A phenylalanine sits between a proline and a second phenylalanine on a helix of our target, a nucleotidyltransferase domain-containing protein. Against its ring lies a three-helix minibinder of 63 residues.

The target: MSKEVVQVRILELNHILEELRSALCHIFGNKLNHIWLYGSYARGDNDEESDLDILALVDLSKNELAAYRREVSDLSSELDLQYGVLLSIKLQDTETFHRYSDSLPFFQNVIKEGISIV

The starting binder: NRFAEAVEEMIEILRENVDDPEIVESITNELREAAESGNEGDAFDIFDQVLDAIDDFEEKKKQ

Structure prediction before any mutation:
């Protein structure tokens, strides 16, 4: 799959991803560090059963993030219903991500295959 | 498959850093079920358990 074909697929999802980015910015404000699209959508090998996999890096502690899981789950469900997607949002504290980004394969795969949503 | 490979690498890391065989077996089973279903989001949720297990053992060493 060429790089240009992958970029076209990302543009087709652009309105969903932009709405997601805006909603996460509203929830976390300046604590939102980064958003990664990862998994099959980022690789371009997704199918109708694939989740739209999102990793949100947040400048909050692991314990503080726990308080946001319900709100983010509700957001995911609303977007799923509105757009007919299988959205999967993982909240990750930035400190843990940076601590293990060179050693843990799930974080390595996000860096290798993921697409930054700014 | 990179996802399945990442799961097996995570299990190796778990075994190398966690001495409790019940914890290792439980997390291993969950990770392999996620790999079989192709559910990368579920694997990431289980991954928190791997990180917790690593952190718990590091804290005990400092005692």
């Amino acid at each position: 799959m060429s790089k240009e074909v992958v970029q076209v697929r990302i543009l087709e999802l652009n309105h969903i991803l932009e709405e997601l980015r805006s909603a996460l910015c509203h929830i976390f404000g300046n604590k939102l560090n980064h958003i990664w699209l990862y998994g099959s959508y980022a690789r371009g090998d997704n199918d109708e059963e694939s989740d739209l996999d999102i990793l949100a890096l947040v400048d909050l502690s692991k314990n503080e993030l726990a308080a946001y899981r319900r709100e983010v789950s509700d957001l995911s469900s609303e977007l799923d219903l509105q757009y007919g997607v299988l959205l999967s949002i993982k909240l990750q504290d930035t400190e843990t991500f940076h601590r293990y980004s060179d050693s843990l394969p799930f974080f390595q795969n996000v860096i290798k295959e993921g697409i930054s949503i700014v | 498959n990179r996802f399945a490979e990442a799961v097996e690498e995570m299990i190796e890391i778990l075994r190398e850093n966690v001495d409790d065989p019940e914890i290792v077996e439980s997390i291993t089973n969950e990770l392999r079920e996620a790999a079989e279903s192709g559910n990368e989001g579920d694997a990431f949720d289980i991954f928190d358990q791997v990180l917790d297990a690593i952190d718990d053992f590091e804290e005990k060493k400092k005692q």

That ring is the target's F106, approached by the binder's first and third helices. Every structure and every effect on binding here is computed, not measured. Each design modifies the best one so far, the incumbent.

## F44W and D48Q

Are F44W and D48Q, on the binder's third helix, likely to hurt the interaction? No, they are predicted to help, and both carry forward.

W44 keeps the phenylalanine's contacts with target Y38, L55, F106, F107 and V110, and adds K90. Where D48 only grazed the target, Q48 hydrogen-bonds to its Q92. Either the larger ring or the new bond could be responsible.

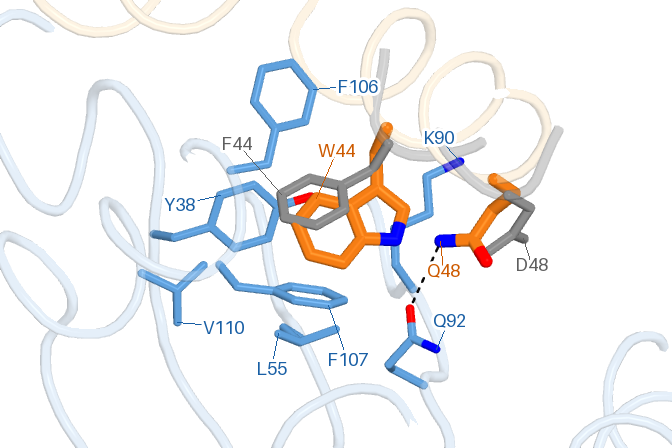
F44W and D48Q, with old side chains gray, new ones orange, and target residues including K90, Q92 and F106 blue. Only one of the repeated predictions is pictured each time, with dashes for its possible hydrogen bonds; the description keeps to bonds found in a majority of the models.

## M10F, A43L and L51Q

What do M10F, A43L and L51Q do to affinity? They lower it in the prediction, so the incumbent stays.

Polar Q51 gives up leucine's packing against target T96, Y100 and F107. F10 loses target P105, while L43 still meets F106. Lost hydrophobic contact is a plausible cause, though no single change can be blamed.

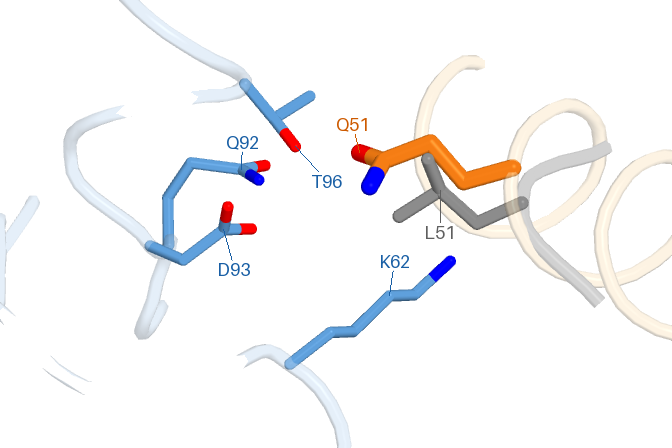
L51Q near target K62, Q92 and T96, with the old binder overlaid on the new pose.

## F3M

Is it true that F3M leaves binding unaffected? No, predicted binding drops sharply.

F3, early in the first helix, only brushes target R43 and F106, yet with methionine the binder cannot be placed reliably. Such faint contacts do not explain the loss.

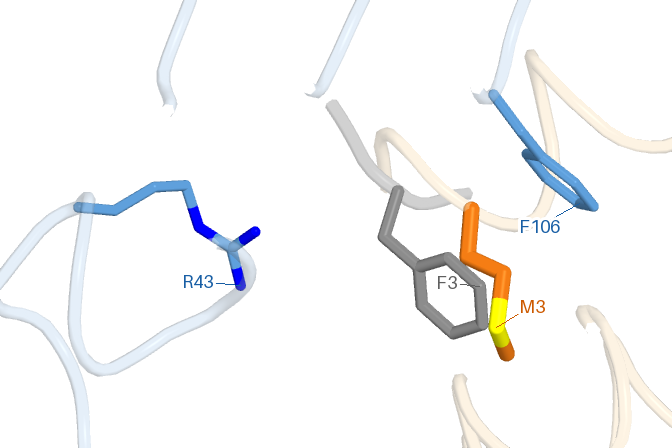
F3M beside target R43 and F106.

## G41E, F47V and L51A

Do G41E, F47V and L51A do anything to binding? Yes, they are expected to weaken it.

On the third helix, V47 loses target L104, and A51 loses T96 and F107. In the binder's loop, E41 gains a salt bridge to target K90 but approaches the target's acidic D51 and D53. Thinner packing and repulsion may both contribute.

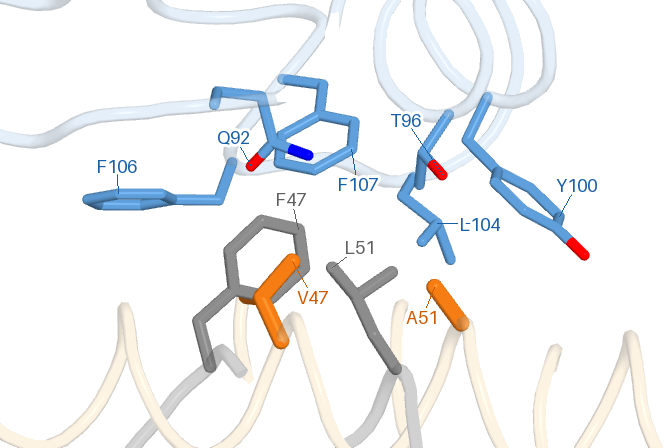
L51A and F47V facing target T96, Y100, L104, F106 and F107.

## I13V, L51F and D52S

What is your verdict on I13V, L51F and D52S: tighter, looser or the same? Tighter, by prediction, and this becomes the incumbent.

F51 retains target T96, Y100 and F107 and adds K62 and L104, suggesting that an aromatic ring fills this patch better. V13 trades target P105 for Y100, and S52 gives up a salt bridge to K62. The binder also shifts: its W44 hydrogen-bonds to the backbone of target L91, and its D45 and D55 pair with target R69 and R99. Credit belongs to the set.

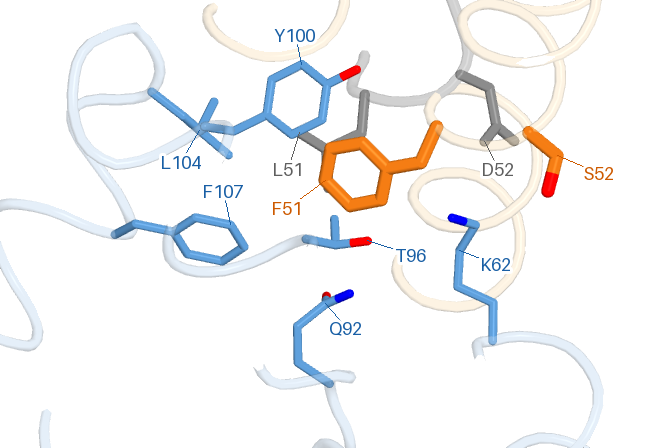
L51F and D52S with target K62, T96, Y100, L104 and F107.

## M10V

Would you expect M10V to harm the interaction? It should actually help, according to the prediction, and V10 is kept.

Both side chains reach from the first helix to target L104, and elsewhere binder W44 loses target F107. These contacts leave the gain unexplained.

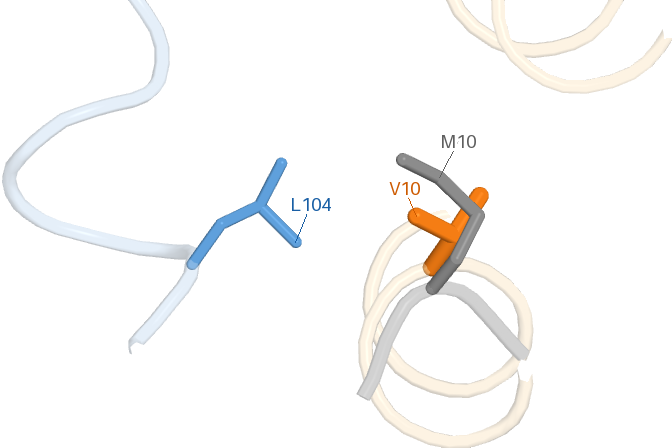
M10V against target L104.

## A6I

What happens to affinity with A6I? The computed affinity falls, so alanine stays.

Either residue rests on target F106, but binder F3 now loses target K90, and V13 loses L104. Perhaps the added bulk nudges the first helix out of place.

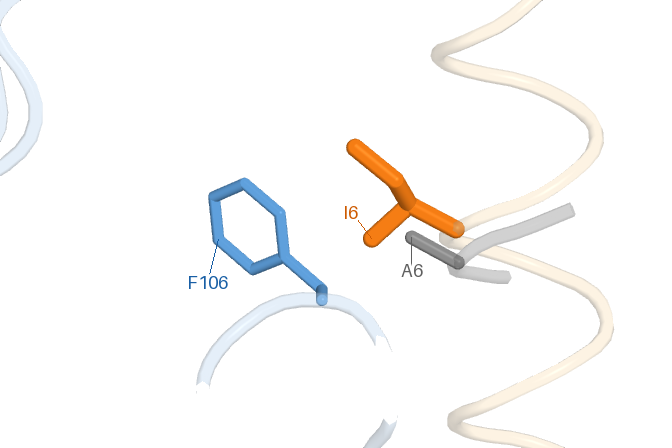
A6I against target F106.

## A6K and E9M

Would A6K and E9M leave binding as it is? No, modelled binding falls steeply.

In the incumbent, A6 touches target F106, while E9 lies against P105 and hydrogen-bonds to the F106 backbone. The new design finds no dependable placement. Lysine brings charge beside a hydrophobic ring, and methionine's side chain is a poor hydrogen-bond partner, so either could be at fault.

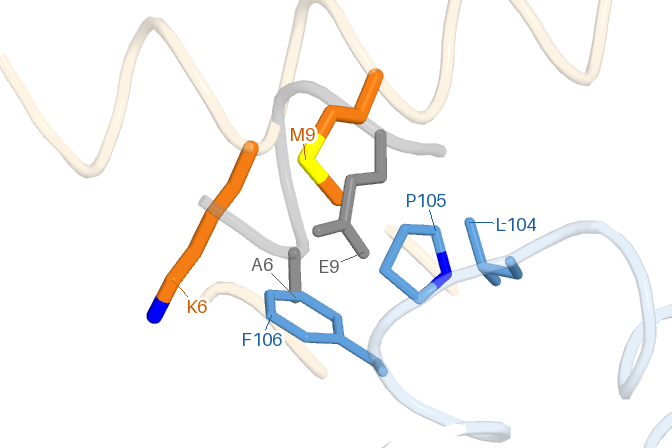
E9M and A6K near target L104, P105 and F106.

## R2N, A6I and E9Q

Do R2N, A6I and E9Q make any difference? Not really: predicted binding is about the same, and the incumbent stands.

Binder position 2 merely skims the target before and after. I6 meets target F106, and Q9 preserves glutamate's contacts with P105 and the F106 backbone. Since A6I alone is unfavorable, one or both companions probably offset it.

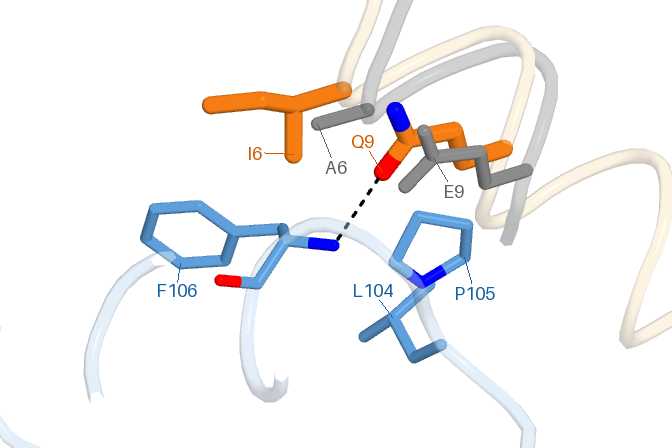
E9Q and A6I alongside target L104, P105 and F106.

## R2H, D45E and I54N

Tighter, looser or the same with R2H, D45E and I54N? Much looser, the prediction says, with no trustworthy bound arrangement.

The incumbent's R2 hardly meets the target, but its D45 pairs with target R69 and its I54 leans on Y100. Lengthening the acid or making position 54 polar might disrupt those contacts; we cannot separate the effects.

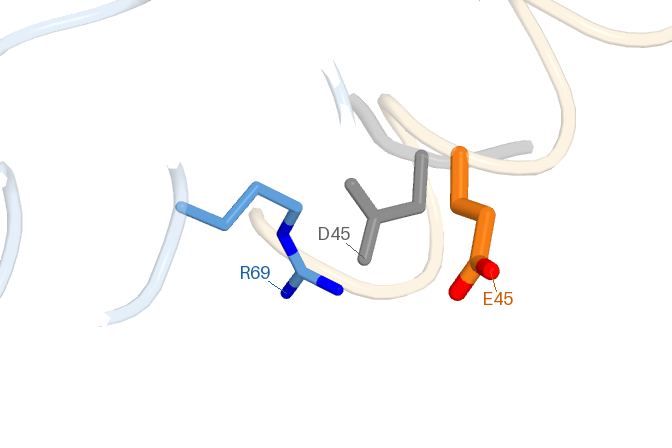
D45E near target R69, with the variant overlaid on the earlier pose.

## E9Q

Could you tell me whether E9Q alone is likely to hurt? No harm is predicted. It helps, giving us a new incumbent.

Q9 holds the same contact with target P105 and hydrogen bond to the F106 backbone, while binder E58 gains a salt bridge to target R99. A neutral amide may be easier than a charge to bury beside these hydrophobic residues.

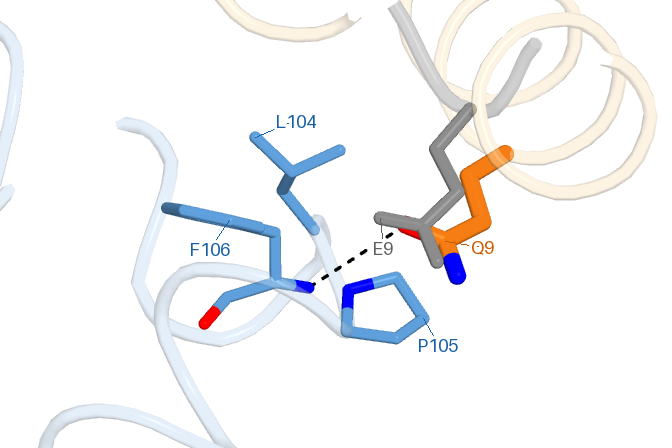
E9Q with target L104, P105 and F106.

## W44Q, F47L and Q48L

Is binding indifferent to W44Q, F47L and Q48L? No, it is predicted to suffer badly, and the binder's position becomes uncertain.

W44 had spanned target L55, K90, Q92, F106 and F107, F47 had covered L104 and F106, and Q48 had bonded to Q92. Removing two rings and a hydrogen bond together probably strips the middle of the interface.

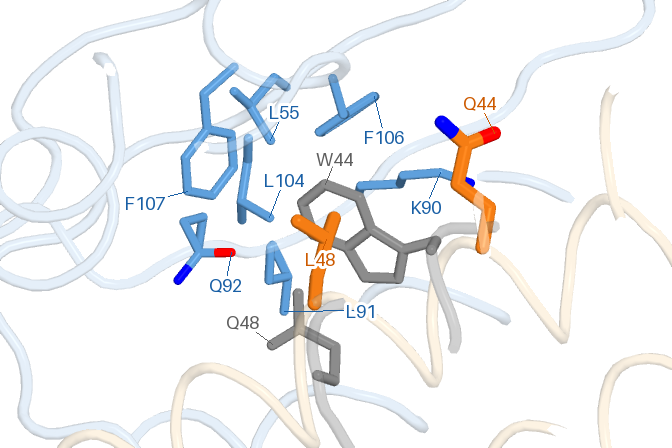
W44Q and Q48L among target L55, K90, Q92, F106 and F107.

## N17P

Does N17P affect binding at all? Yes, it greatly weakens the modelled interaction.

N17 hydrogen-bonds to target R99, whereas proline makes no lasting contact, and binder I54 loses target Y100 too. Lacking a backbone amide hydrogen, proline may also distort the first helix.

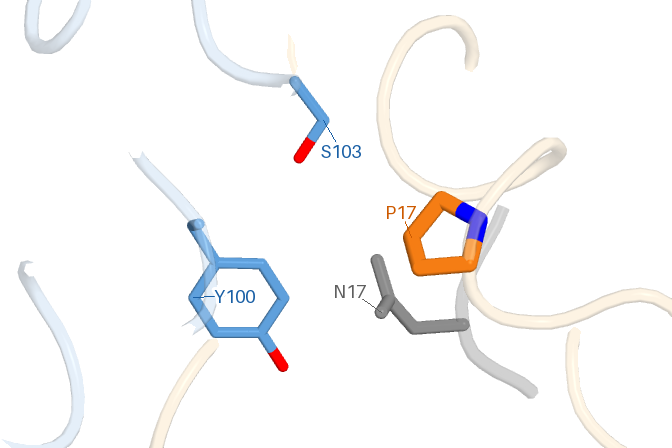
N17P near target Y100 and S103, with the old binder superimposed on the new pose.

## Q48H and D55P

How would you call Q48H with D55P: tighter, looser or unchanged? Far looser, as computed, and no convincing complex forms.

The changes replace Q48, which bonds to target Q92, and D55, which bridges to target K62 and R99. Proline could bend the third helix as well, but histidine's share is unknown.

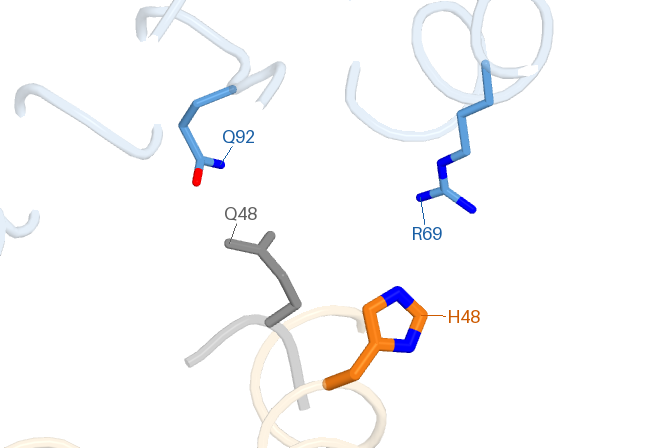
Q48H near target R69 and Q92, with the variant superimposed on the earlier pose.

## N17L

Is N17L likely to cost anything? Yes, the predicted loss is large, leaving the binder without a reliable placement.

Leucine suits helices, yet like proline it cannot supply asparagine's hydrogen bond to target R99. The two results together suggest that this polar contact matters.

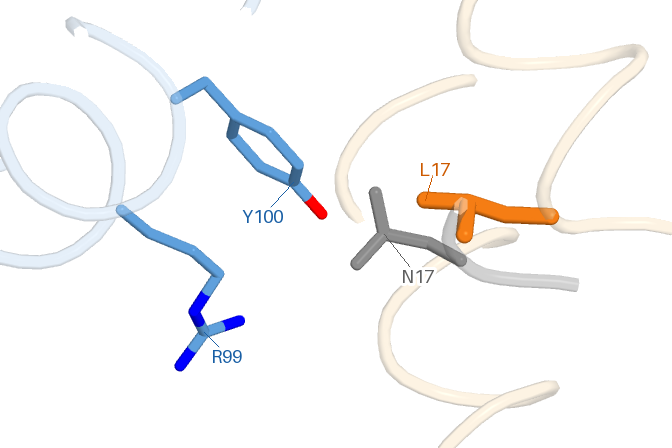
N17L beside target R99 and Y100.

## I54F

What does I54F do to affinity? It lowers predicted affinity severely, and the bound arrangement is uncertain.

I54 sits against target Y100. Phenylalanine is also hydrophobic, so the difficulty may be its size or shape.

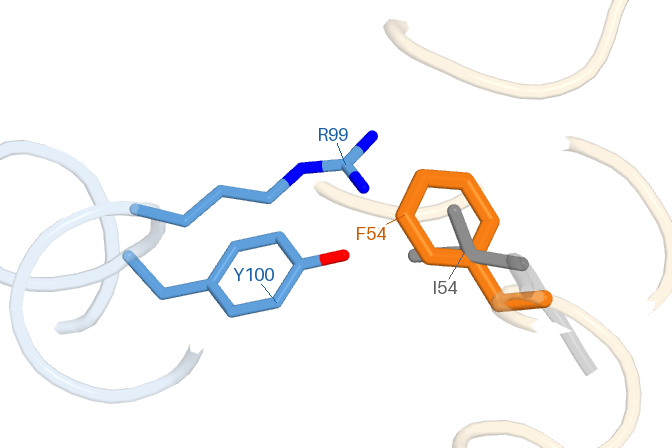
I54F near target R99 and Y100, with the variant placed on the earlier pose.

## N1S and L31M

Would N1S and L31M leave binding untouched? No, computed binding drops a long way.

Neither the binder's first residue nor position 31, on its second helix, contacts the target consistently before or after. Binder I54 loses target Y100, but the contacts do not show why.

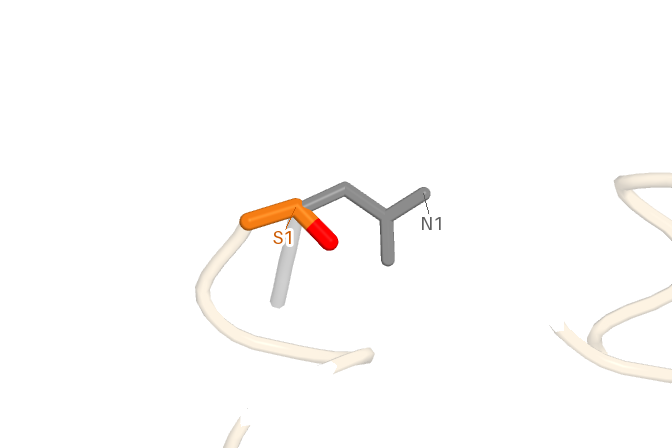
N1S, with the old binder overlaid on the new pose and no target residue close enough to draw.

## What this target wants

The best design is the incumbent established by E9Q alone. It carries E9Q, M10V, I13V, F44W, D48Q, L51F and D52S, and is predicted to bind far better than the start, with a confidently modelled interface.

Its sequence: NRFAEAVEQVIEVLRENVDDPEIVESITNELREAAESGNEGDAWDIFQQVFSAIDDFEEKKKQ

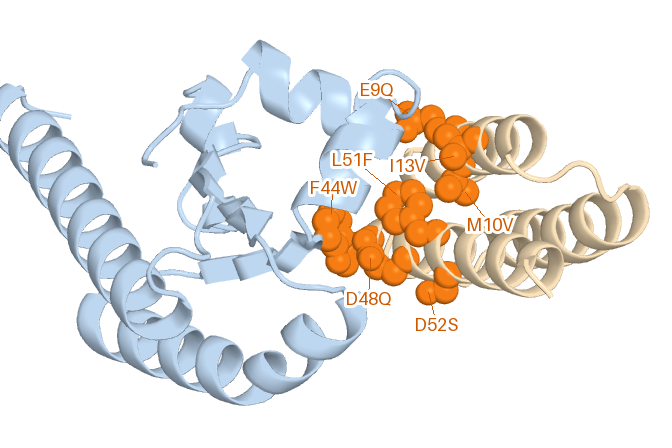
The final complex, with the target pale blue, the binder pale orange and side chains that differ from the start as orange spheres.

The predictions favor an aromatic face on the binder's third helix: W44 against target L55, K90, F106 and F107, F47 against L104 and F106, and F51 against T96, Y100, L104 and F107. Around it they favor modest aliphatic side chains, namely binder A6, V10, V13 and I54.

At the margins they favor amides, with binder Q9 bonding to the target's F106 backbone, N17 to R99 and Q48 to Q92. Binder acids meet target bases: D42 pairs with K90, D55 with K62 and R99, and E58 with R99. Several of these preferences rest on grouped changes or on contacts alone.

The predictions argue against helical prolines, losing the amide at binder position 17, extra bulk at 6 or 54 and, from grouped changes, smaller or polar replacements on the aromatic face. They also urge care with residues such as binder F3, where little contact does not mean freedom to change.